A protein surface that mixes exposed hydrocarbon with charged and polar groups poses an awkward problem: a binder must cover the former without leaving the latter buried and unpaired. The DUF4828 domain-containing protein of Liquorilactobacillus presented such a surface, built from β-strands and their connecting loops, to an antibody Fv. All structures and binding effects described here came from computation, not measurement.

The target sequence was: MNISNRYIGKWNFKDDINGRVHILQITKTLNILIDNRELPGKIVHLDEKELLFLDTYGYHLRVDVSEDRPISLFDEADNQVYPVTRCENLGKTEVTKGK

The starting Fv, numbered sequentially along each chain, was: VH: EVQLQESGPSLVKPSQTLSLTCSVTGDSISSYAWSWIRKFPGNKLEYMGYIFFDGRTNYHPSLKSRISITRDTSKNQYYLQLNSVTTEDTATYYCARSGGEYWGQGTSVTVSS VL: DIVLTQSPATLSVTPGDSVSLSCRASQSVKRLLHWYQQKSHESPRLLIKYISELESGIPSRFSGSGSGTDFTLSINSVETEDFGMYFCQQRASPFSTFGGGTKLEIK

Predicted complex (target, then binder):
Amino acid sequence: MNISNRYIGKWNFKDDINGRVHILQITKTLNILIDNRELPGKIVHLDEKELLFLDTYGYHLRVDVSEDRPISLFDEADNQVYPVTRCENLGKTEVTKGK
Amino acid sequence: EVQLQESGPSLVKPSQTLSLTCSVTGDSISSYAWSWIRKFPGNKLEYMGYIFFDGRTNYHPSLKSRISITRDTSKNQYYLQLNSVTTEDTATYYCARSGGEYWGQGTSVTVSS
Amino acid sequence: DIVLTQSPATLSVTPGDSVSLSCRASQSVKRLLHWYQQKSHESPRLLIKYISELESGIPSRFSGSGSGTDFTLSINSVETEDFGMYFCQQRASPFSTFGGGTKLEIK
Repeated sequence: MNISNRYIGKWNFKDDINGRVHILQITKTLNILIDNRELPGKIVHLDEKELLFLDTYGYHLRVDVSEDRPISLFDEADNQVYPVTRCENLGKTEVTKGK
Repeated sequence: EVQLQESGPSLVKPSQTLSLTCSVTGDSISSYAWSWIRKFPGNKLEYMGYIFFDGRTNYHPSLKSRISITRDTSKNQYYLQLNSVTTEDTATYYCARSGGEYWGQGTSVTVSS
Repeated sequence: DIVLTQSPATLSVTPGDSVSLSCRASQSVKRLLHWYQQKSHESPRLLIKYISELESGIPSRFSGSGSGTDFTLSINSVETEDFGMYFCQQRASPFSTFGGGTKLEIK
């Protein structure tokens, strides 16, 4: 129904050099964060296949979708394409008794 | 208004280094990414490389062994060096803001003995 | 490298004609396809970004369309100032490339 829902969440990706895990977060208001730092910019295109973001320095990020889920991140500033997978920890905020 | 102007030699001998300067006014080179593009005889455009707001660079793979893009933020200028030129490097060279919105006027460079 | 093939190489028209210029990519460039105009002795001028978004100051007779690998620049009722070279550019992969260009010339 809502095209943006497939993008909302936290997504893992690894740099190719060190294998370090990074977190892409897309919020309900479609703000973009890398490793908890919000990127300044705007979404320039959004549909069922891609989310395209232009930062204030003129760099693009593009999240590509296959089978209704993100599969890759193109990062123009890094000159790289990264596979992405959903973070398993998203939404796990239970279980404290008594509340 | 953002303006870019290329400067440098119009004639370079084979095996020498081509050095060009792009002078930028109306914008800080620390605020965006900046590119070098060339147009060969026959109207083929080649995106040579760019320098980011923080000084990082990316180069076309075919040029990586002999290209260097640098900057001087105090002069608001960025530079192209292309080593070991041949006649195949004869082209019009443009500096441009990487979004493609602003281009210099271009400078014609001939590589000839 | 993503290869952009532009056709025709040359298009001869009379002012007032409407025309379409083709750009075909060797693989999908998604939304990251831009169009430039270059007149004789001038620098390239950005016309259209992201397939169909007209750059500020560009006349509305220019339009872009397409998706994936097939893209079209259209000029409705060509004016005398429109003659020159037209290039497509992709920024969809490491590294950006340009098409070979279409020359729009007076018939």

Initially, the heavy chain's CDR-H1 and CDR-H2 loops gathered around target Y57 and Y59. The light chain covered the strand residues V44, L52, H60 and F74 and reached the polar H45, E50 and R62. Each round was built on, and compared with, the best design so far, called the incumbent.

In the first round, under light Y50N, P94M and F95L, predicted affinity fell sharply. Light Y50, in CDR-L2, had rested on target V44, L52 and H60 and hydrogen-bonded to H60. In CDR-L3, P94 had lain against target F74 and N79, while F95 grazed N79. The variant had no reliable pose, so its contacts were unknown, although asparagine would be expected to cover far less hydrophobic surface than tyrosine.

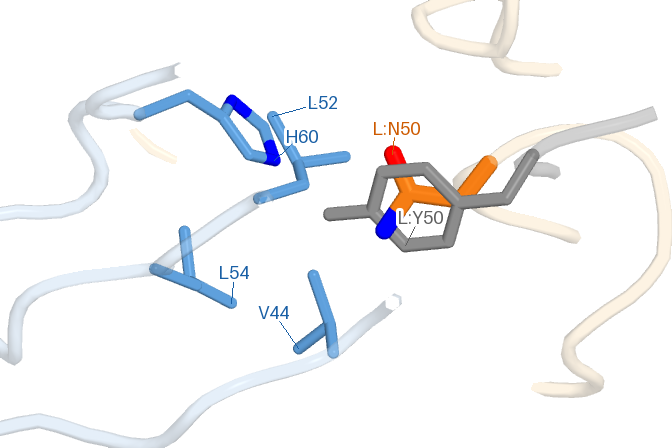
Light Y50N beside target V44, L52, L54 and H60, with the old side chain gray, the new one orange and target residues blue. These views use one predicted model apiece and draw its polar contacts as dashes; a bond that most other predictions lack is treated as absent in the text.

In the second round, heavy Y32A and N58V with light P94E rendered the modelled binder much less sticky. Heavy Y32 had covered target Y57 and G58, and heavy N58 had met target N79. Again no dependable pose emerged. Removing an aromatic ring and placing a carboxylate near target F74 were both plausible costs, but they could not be separated.

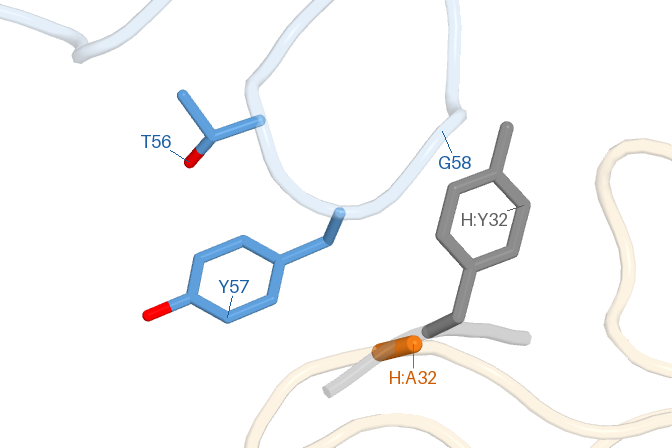
Heavy Y32A near target T56, Y57 and G58.

The third round introduced light R31N, Y50F and P94Q, and the predicted grip loosened greatly. Light R31, in CDR-L1, had hydrogen-bonded to target H45 and leaned on H45 and L52. Asparagine has a shorter reach, and phenylalanine lacks the hydroxyl with which light Y50 could bond to target H60. With the pose uncertain, these explanations remained conjecture, and the starting design stayed the incumbent.

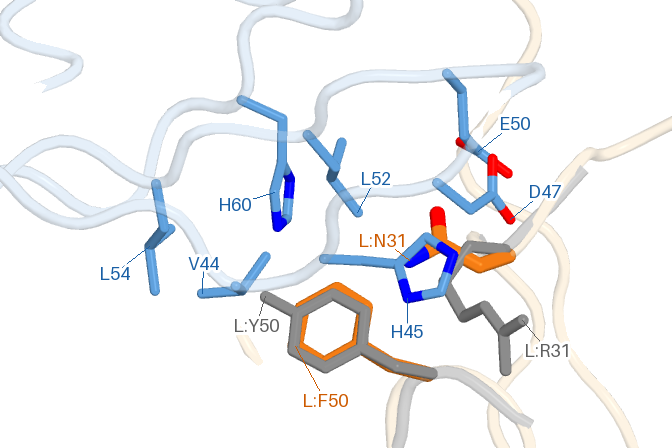
Light Y50F and R31N, laid onto the earlier design's pose, near target V44, H45, E50, L52 and H60.

In the fourth round, heavy F53H and light K30S were predicted to make a better binder. Heavy H53 still lay against target Y57, though it lost the phenylalanine's packing and backbone hydrogen bond with Y59. Light K30 had touched target E50 and R62 and formed a salt bridge with D64. Serine gave up that bridge, stayed against R62 and hydrogen-bonded to E50. A short, neutral side chain may have suited a spot beside a positive arginine better than lysine did. The pair was carried forward.

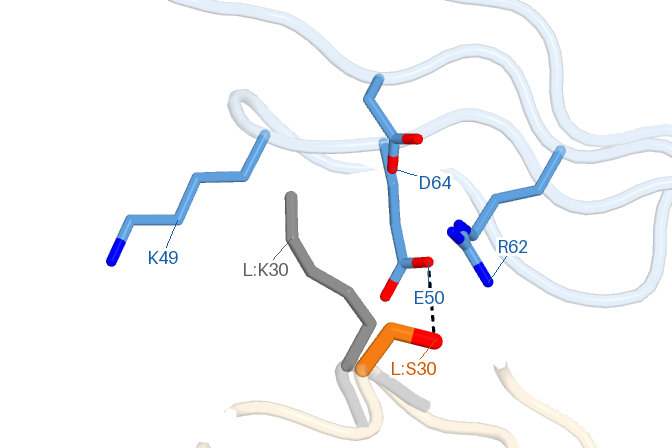
Light K30S among target K49, E50, R62 and D64.

The fifth round's heavy S30Y and S31L with light A92I hurt predicted binding badly. The two CDR-H1 serines had only brushed the target's T56–Y57 loop, and light A92 had hydrogen-bonded through its backbone to target R62. All three replacements were bulkier, so crowding was a possible cause, but there was no trustworthy pose in which to check it.

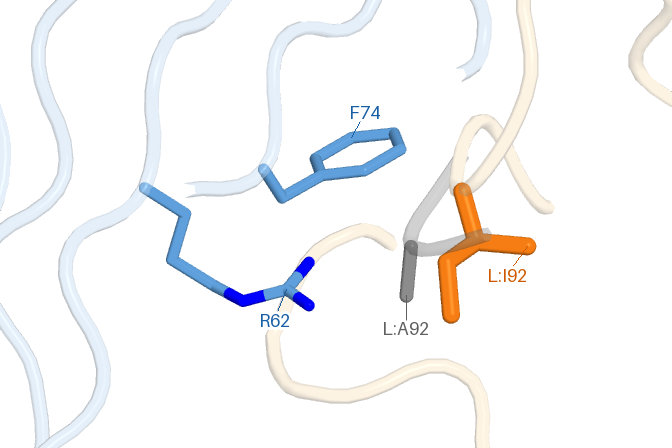
Light A92I beside target R62 and F74.

In the sixth round, the computed affinity conferred by heavy S30T and G99D with light R31H exceeded the incumbent's. Heavy T30 skimmed target Y57 as serine had, and position 99, in CDR-H3, had no steady contact before or after. Light H31 preserved the arginine's hydrogen bond to target H45 and its backbone bond to E50, while adding packing and a side-chain hydrogen bond with E50. Imidazole can both donate and accept hydrogen bonds, which plausibly suited this histidine and glutamate pair, although the substitution was never tested alone. All three entered the incumbent.

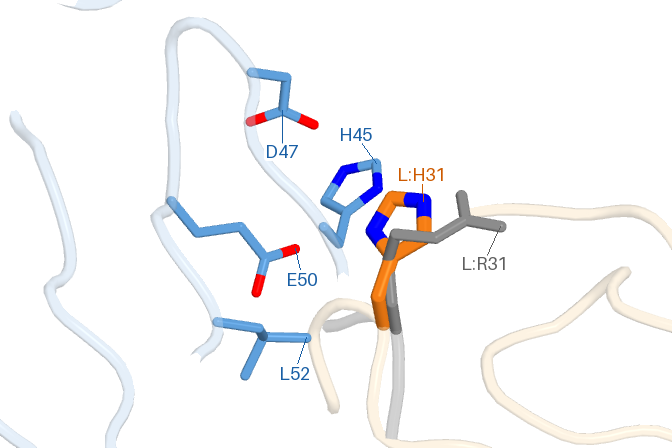
Light R31H near target H45, D47, E50 and L52.

In the seventh round, under heavy A33G and F52H, predicted affinity rose. Glycine surrendered the alanine's contact with target Y59 but retained a backbone-to-backbone hydrogen bond with Y57. Heavy H52 lay on target Y59 and A77, as phenylalanine had. Around them, heavy Y50 came onto Y59, and heavy N58 and S98 gained hydrogen bonds to the backbones of target A77 and Y57, respectively, while heavy Y32 left G58. The smaller residues may have let the heavy chain settle closer to the target's loops. This variant became the incumbent.

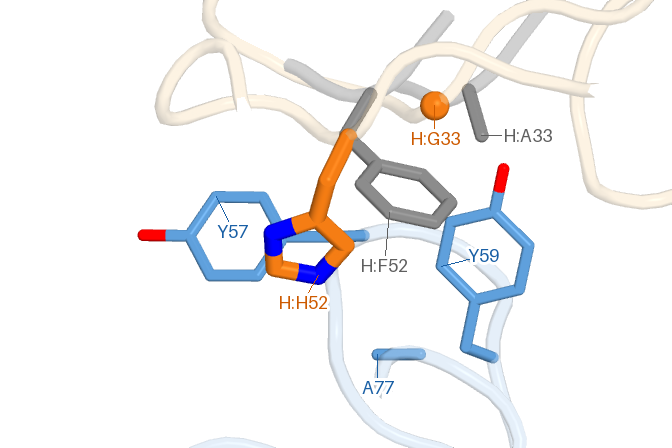
Heavy F52H and A33G beside target Y57, Y59 and A77.

In the eighth round, heavy Y32A and light F95R rendered the modelled binder less sticky. Alanine merely grazed target Y57 and Y59, whereas tyrosine had packed on Y57, and arginine lost the phenylalanine's contact with target N79. Heavy S98 also came away from target Y57, G58 and Y59. New hydrogen bonds from heavy H52 and light P94 apparently could not repay these losses.

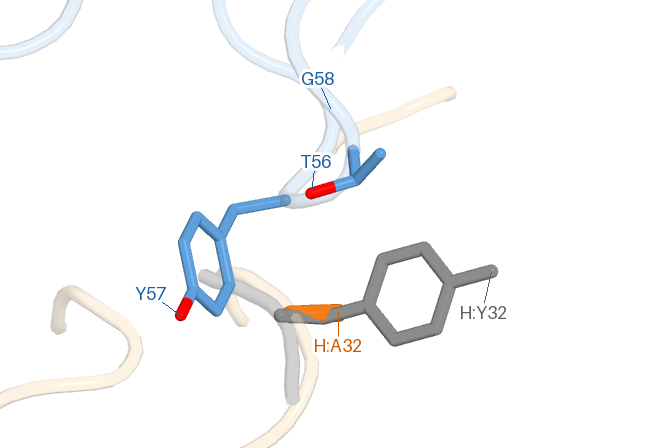
Heavy Y32A beside target T56, Y57 and G58.

The ninth round brought light H31Y and F95P, which greatly loosened the predicted grip. Light Y31 still hydrogen-bonded to target H45 and touched E50, but both the side-chain and backbone bonds to E50 disappeared. Proline made no lasting contact in place of light F95, and neighbouring P94 withdrew from target Q80 and V81. The larger ring may have fitted the polar site poorly, or consecutive prolines may have distorted CDR-L3.

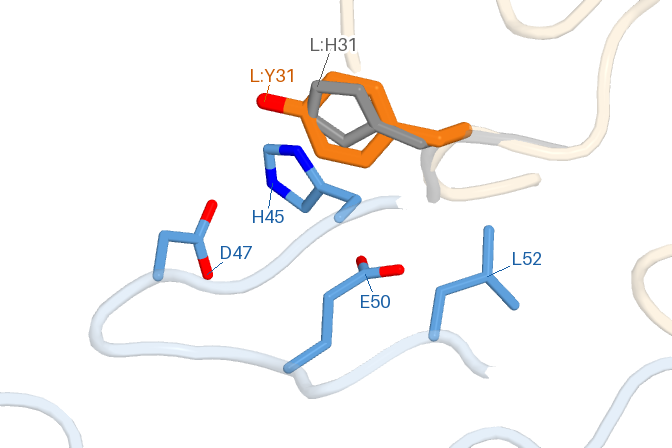
Light H31Y near target H45, D47, E50 and L52.

In the tenth round, heavy Y32Q and S35T were predicted to leave a poorer binder. Glutamine stayed against target Y57 and added a hydrogen bond to the backbone of T56, while position 35 remained out of steady contact. However, heavy S98 lost its bond to target Y57 and its packing on G58, as in the eighth round. The aromatic ring at heavy 32 may therefore have helped to seat this whole segment.

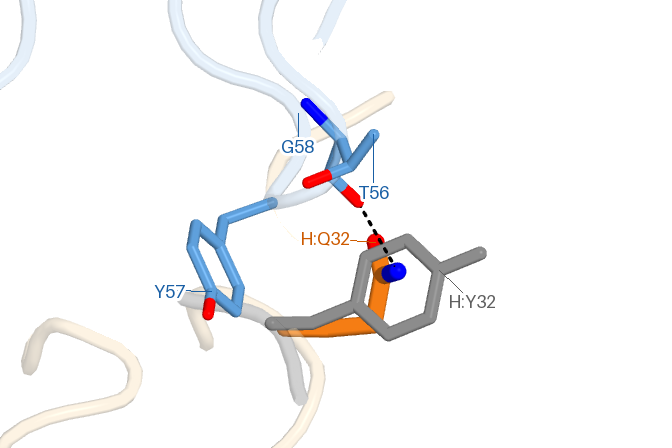
Heavy Y32Q beside target T56, Y57 and G58.

The eleventh round's heavy S98A and E101A with light A92S were roughly neutral for predicted binding, and the incumbent stood. Heavy A98 lost the hydrogen bond to target Y57 but still fitted against G58 and Y59, suggesting that close packing mattered more there than the hydroxyl. Heavy 101 had no steady contact in either form. Light S92 bonded to target R62 through its side chain instead of its backbone.

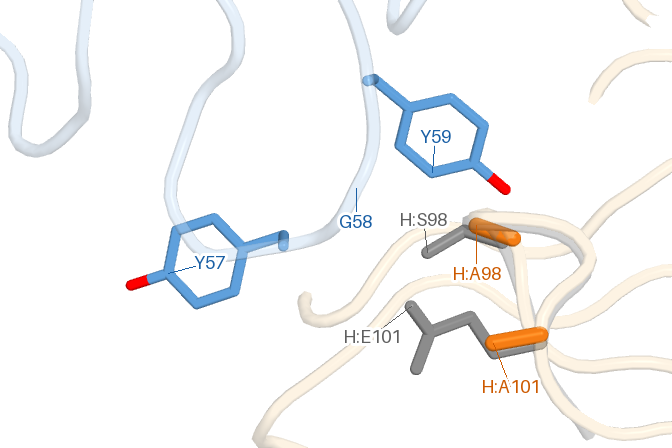
Heavy S98A and E101A, shown with target Y57, G58 and Y59.

In the twelfth round, the computed affinity conferred by heavy I51L and light S93D about equalled the incumbent's. Heavy 51 went from grazing target Y59 to making a backbone hydrogen bond with it. Light D93 formed a salt bridge with target R62 and packed on F74 and V81, where serine had only brushed F74. Yet light S30 and A92 lost their contacts with R62, so the arginine seemed simply to have exchanged partners. Neither substitution was kept.

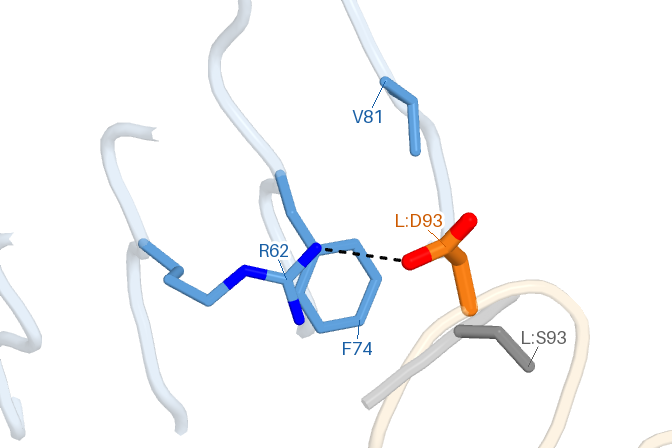
Light S93D near target R62, F74 and V81.

In the thirteenth round, under light Y50V and P94Y, predicted affinity dropped steeply. Valine scarcely reached target H45 and L52, forfeiting the tyrosine's coverage of V44, L52 and H60 and its hydrogen bond. Light Y94, despite its size, only skimmed target N79, whereas proline had nestled against F74, N79, Q80 and V81. Two separate patches had been uncovered at once.

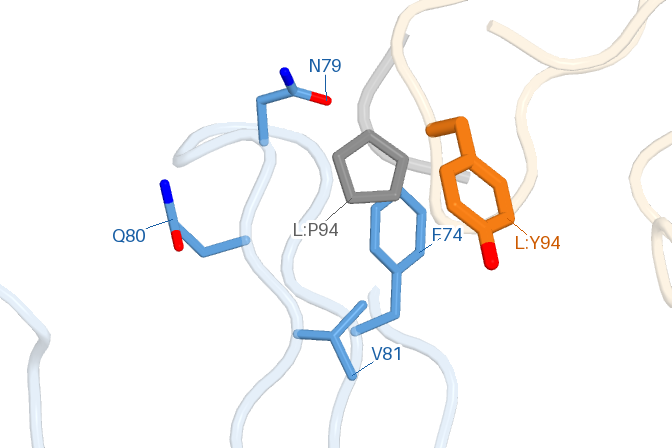
Light P94Y beside target F74, N79, Q80 and V81.

In the fourteenth round, heavy I51M and R56K rendered the modelled binder neither appreciably more nor less sticky. Methionine, like leucine before it, allowed a backbone hydrogen bond to target Y59. Lysine preserved the arginine's salt bridge with target D78, suggesting that either positive side chain could serve. The incumbent was retained.

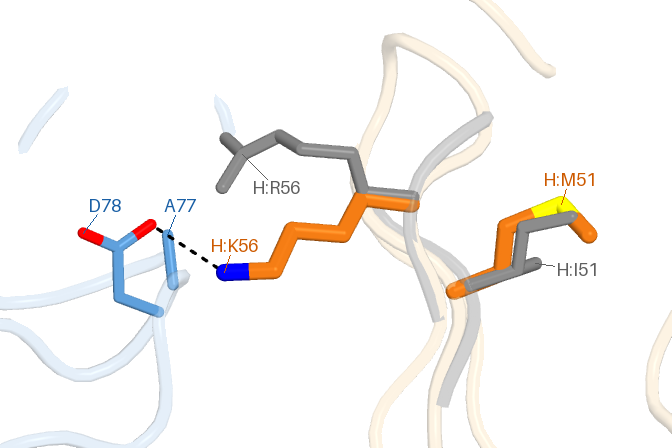
Heavy R56K and I51M, shown with target A77 and D78.

The fifteenth round introduced heavy S31A and N58S, leaving the predicted grip much as it was. Heavy A31 touched target T56 and Y57 as lightly as serine had. Heavy S58 remained against target N79 but lost the hydrogen bond to the backbone of A77. Heavy Y50 took up a bond to that backbone, perhaps compensating. The pair was set aside.

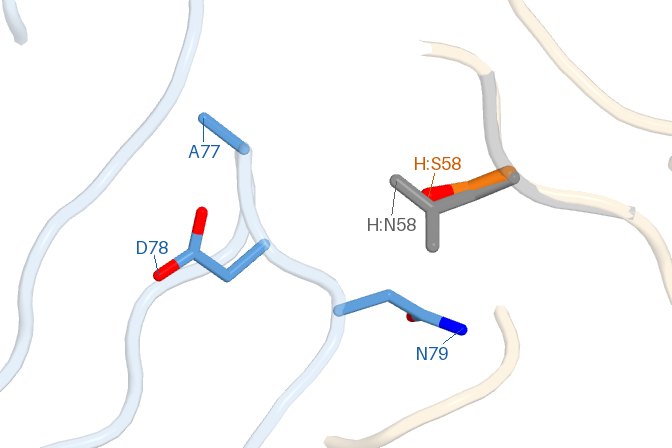
Heavy N58S near target A77, D78 and N79.

In the sixteenth round, heavy Y50M and light A92I were predicted to leave a far poorer binder. Methionine still packed on target Y59 but could not reproduce the tyrosine's hydrogen bond to the backbone of E76. Light I92 pressed against target R62 without the former backbone bond, and heavy S98 again lost its hold on target Y57 and G58. Isoleucine at light 92 had now accompanied large predicted losses twice, whereas serine had been tolerated, hinting at limited room.

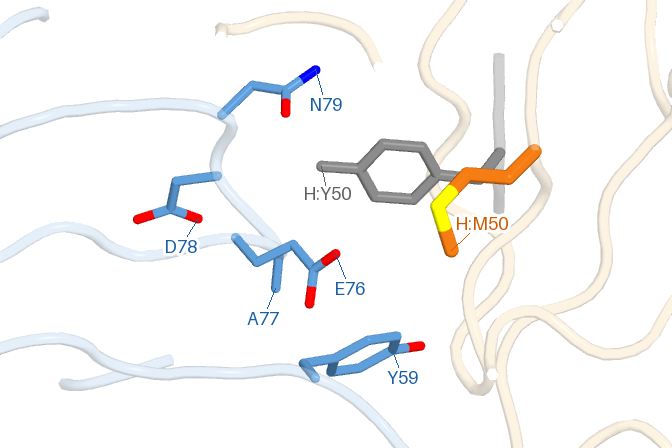
Heavy Y50M among target Y59, E76, A77, D78 and N79.

The seventeenth round's light S93K and P94T were about neutral for predicted binding and were not adopted. Lysine only skirted target R62, F74 and V81, and threonine reduced the proline's broad contact to a glancing touch on N79. The contacts did not explain why this cost so little. Proline at light 94 was evidently replaceable, which directed more suspicion toward light Y50 in the rounds that changed both.

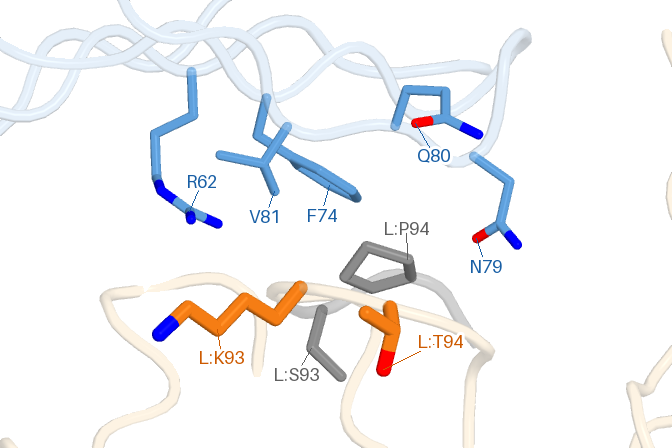
Light P94T and S93K near target R62, F74, N79, Q80 and V81.

The best design overall was thus the seventh round's, which had a confident modelled interface and was predicted to bind far better than the start. It carried heavy S30T, A33G, F52H, F53H and G99D, together with light K30S and R31H.

Its sequence was: VH: EVQLQESGPSLVKPSQTLSLTCSVTGDSITSYGWSWIRKFPGNKLEYMGYIHHDGRTNYHPSLKSRISITRDTSKNQYYLQLNSVTTEDTATYYCARSDGEYWGQGTSVTVSS VL: DIVLTQSPATLSVTPGDSVSLSCRASQSVSHLLHWYQQKSHESPRLLIKYISELESGIPSRFSGSGSGTDFTLSINSVETEDFGMYFCQQRASPFSTFGGGTKLEIK

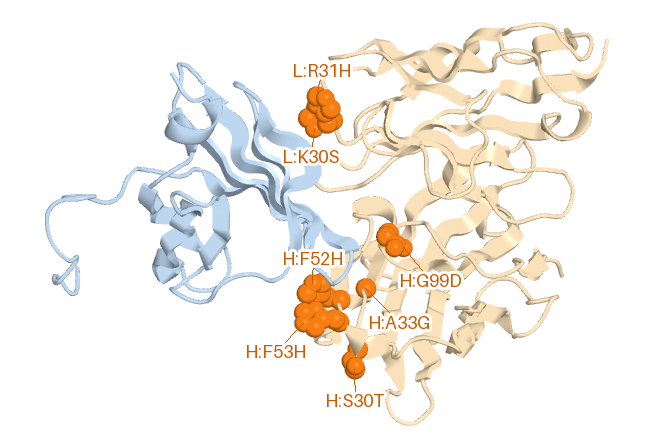
The final complex, with the target pale blue, the binder pale orange and side chains that differ from the start as orange spheres.

On the heavy chain, the predictions favored a close fit around target Y57, G58 and Y59: tyrosine at 32, glycine at 33, histidines at 52 and 53, and a small residue at 98. Tyrosine at heavy 50 offered both packing and a hydrogen bond, and either arginine or lysine at heavy 56 paired with target D78. On the light chain, they favored tyrosine at 50 over target V44, L52 and H60, serine at 30 and histidine at 31 bonding to target E50, and phenylalanine at 95 against target N79. Light L32 and R91, never varied, supplied hydrophobic packing and a salt bridge to target E76, respectively.

Because substitutions always came in groups, these preferences remained inferences. The predictions argued against replacing the tyrosines at heavy 32, heavy 50 and light 50, against tyrosine at light 31, and against bulk at light 92 or 94, where alanine or serine and proline or threonine, respectively, were tolerated. An added hydrogen bond or salt bridge brought no predicted gain when established contacts nearby were lost with it.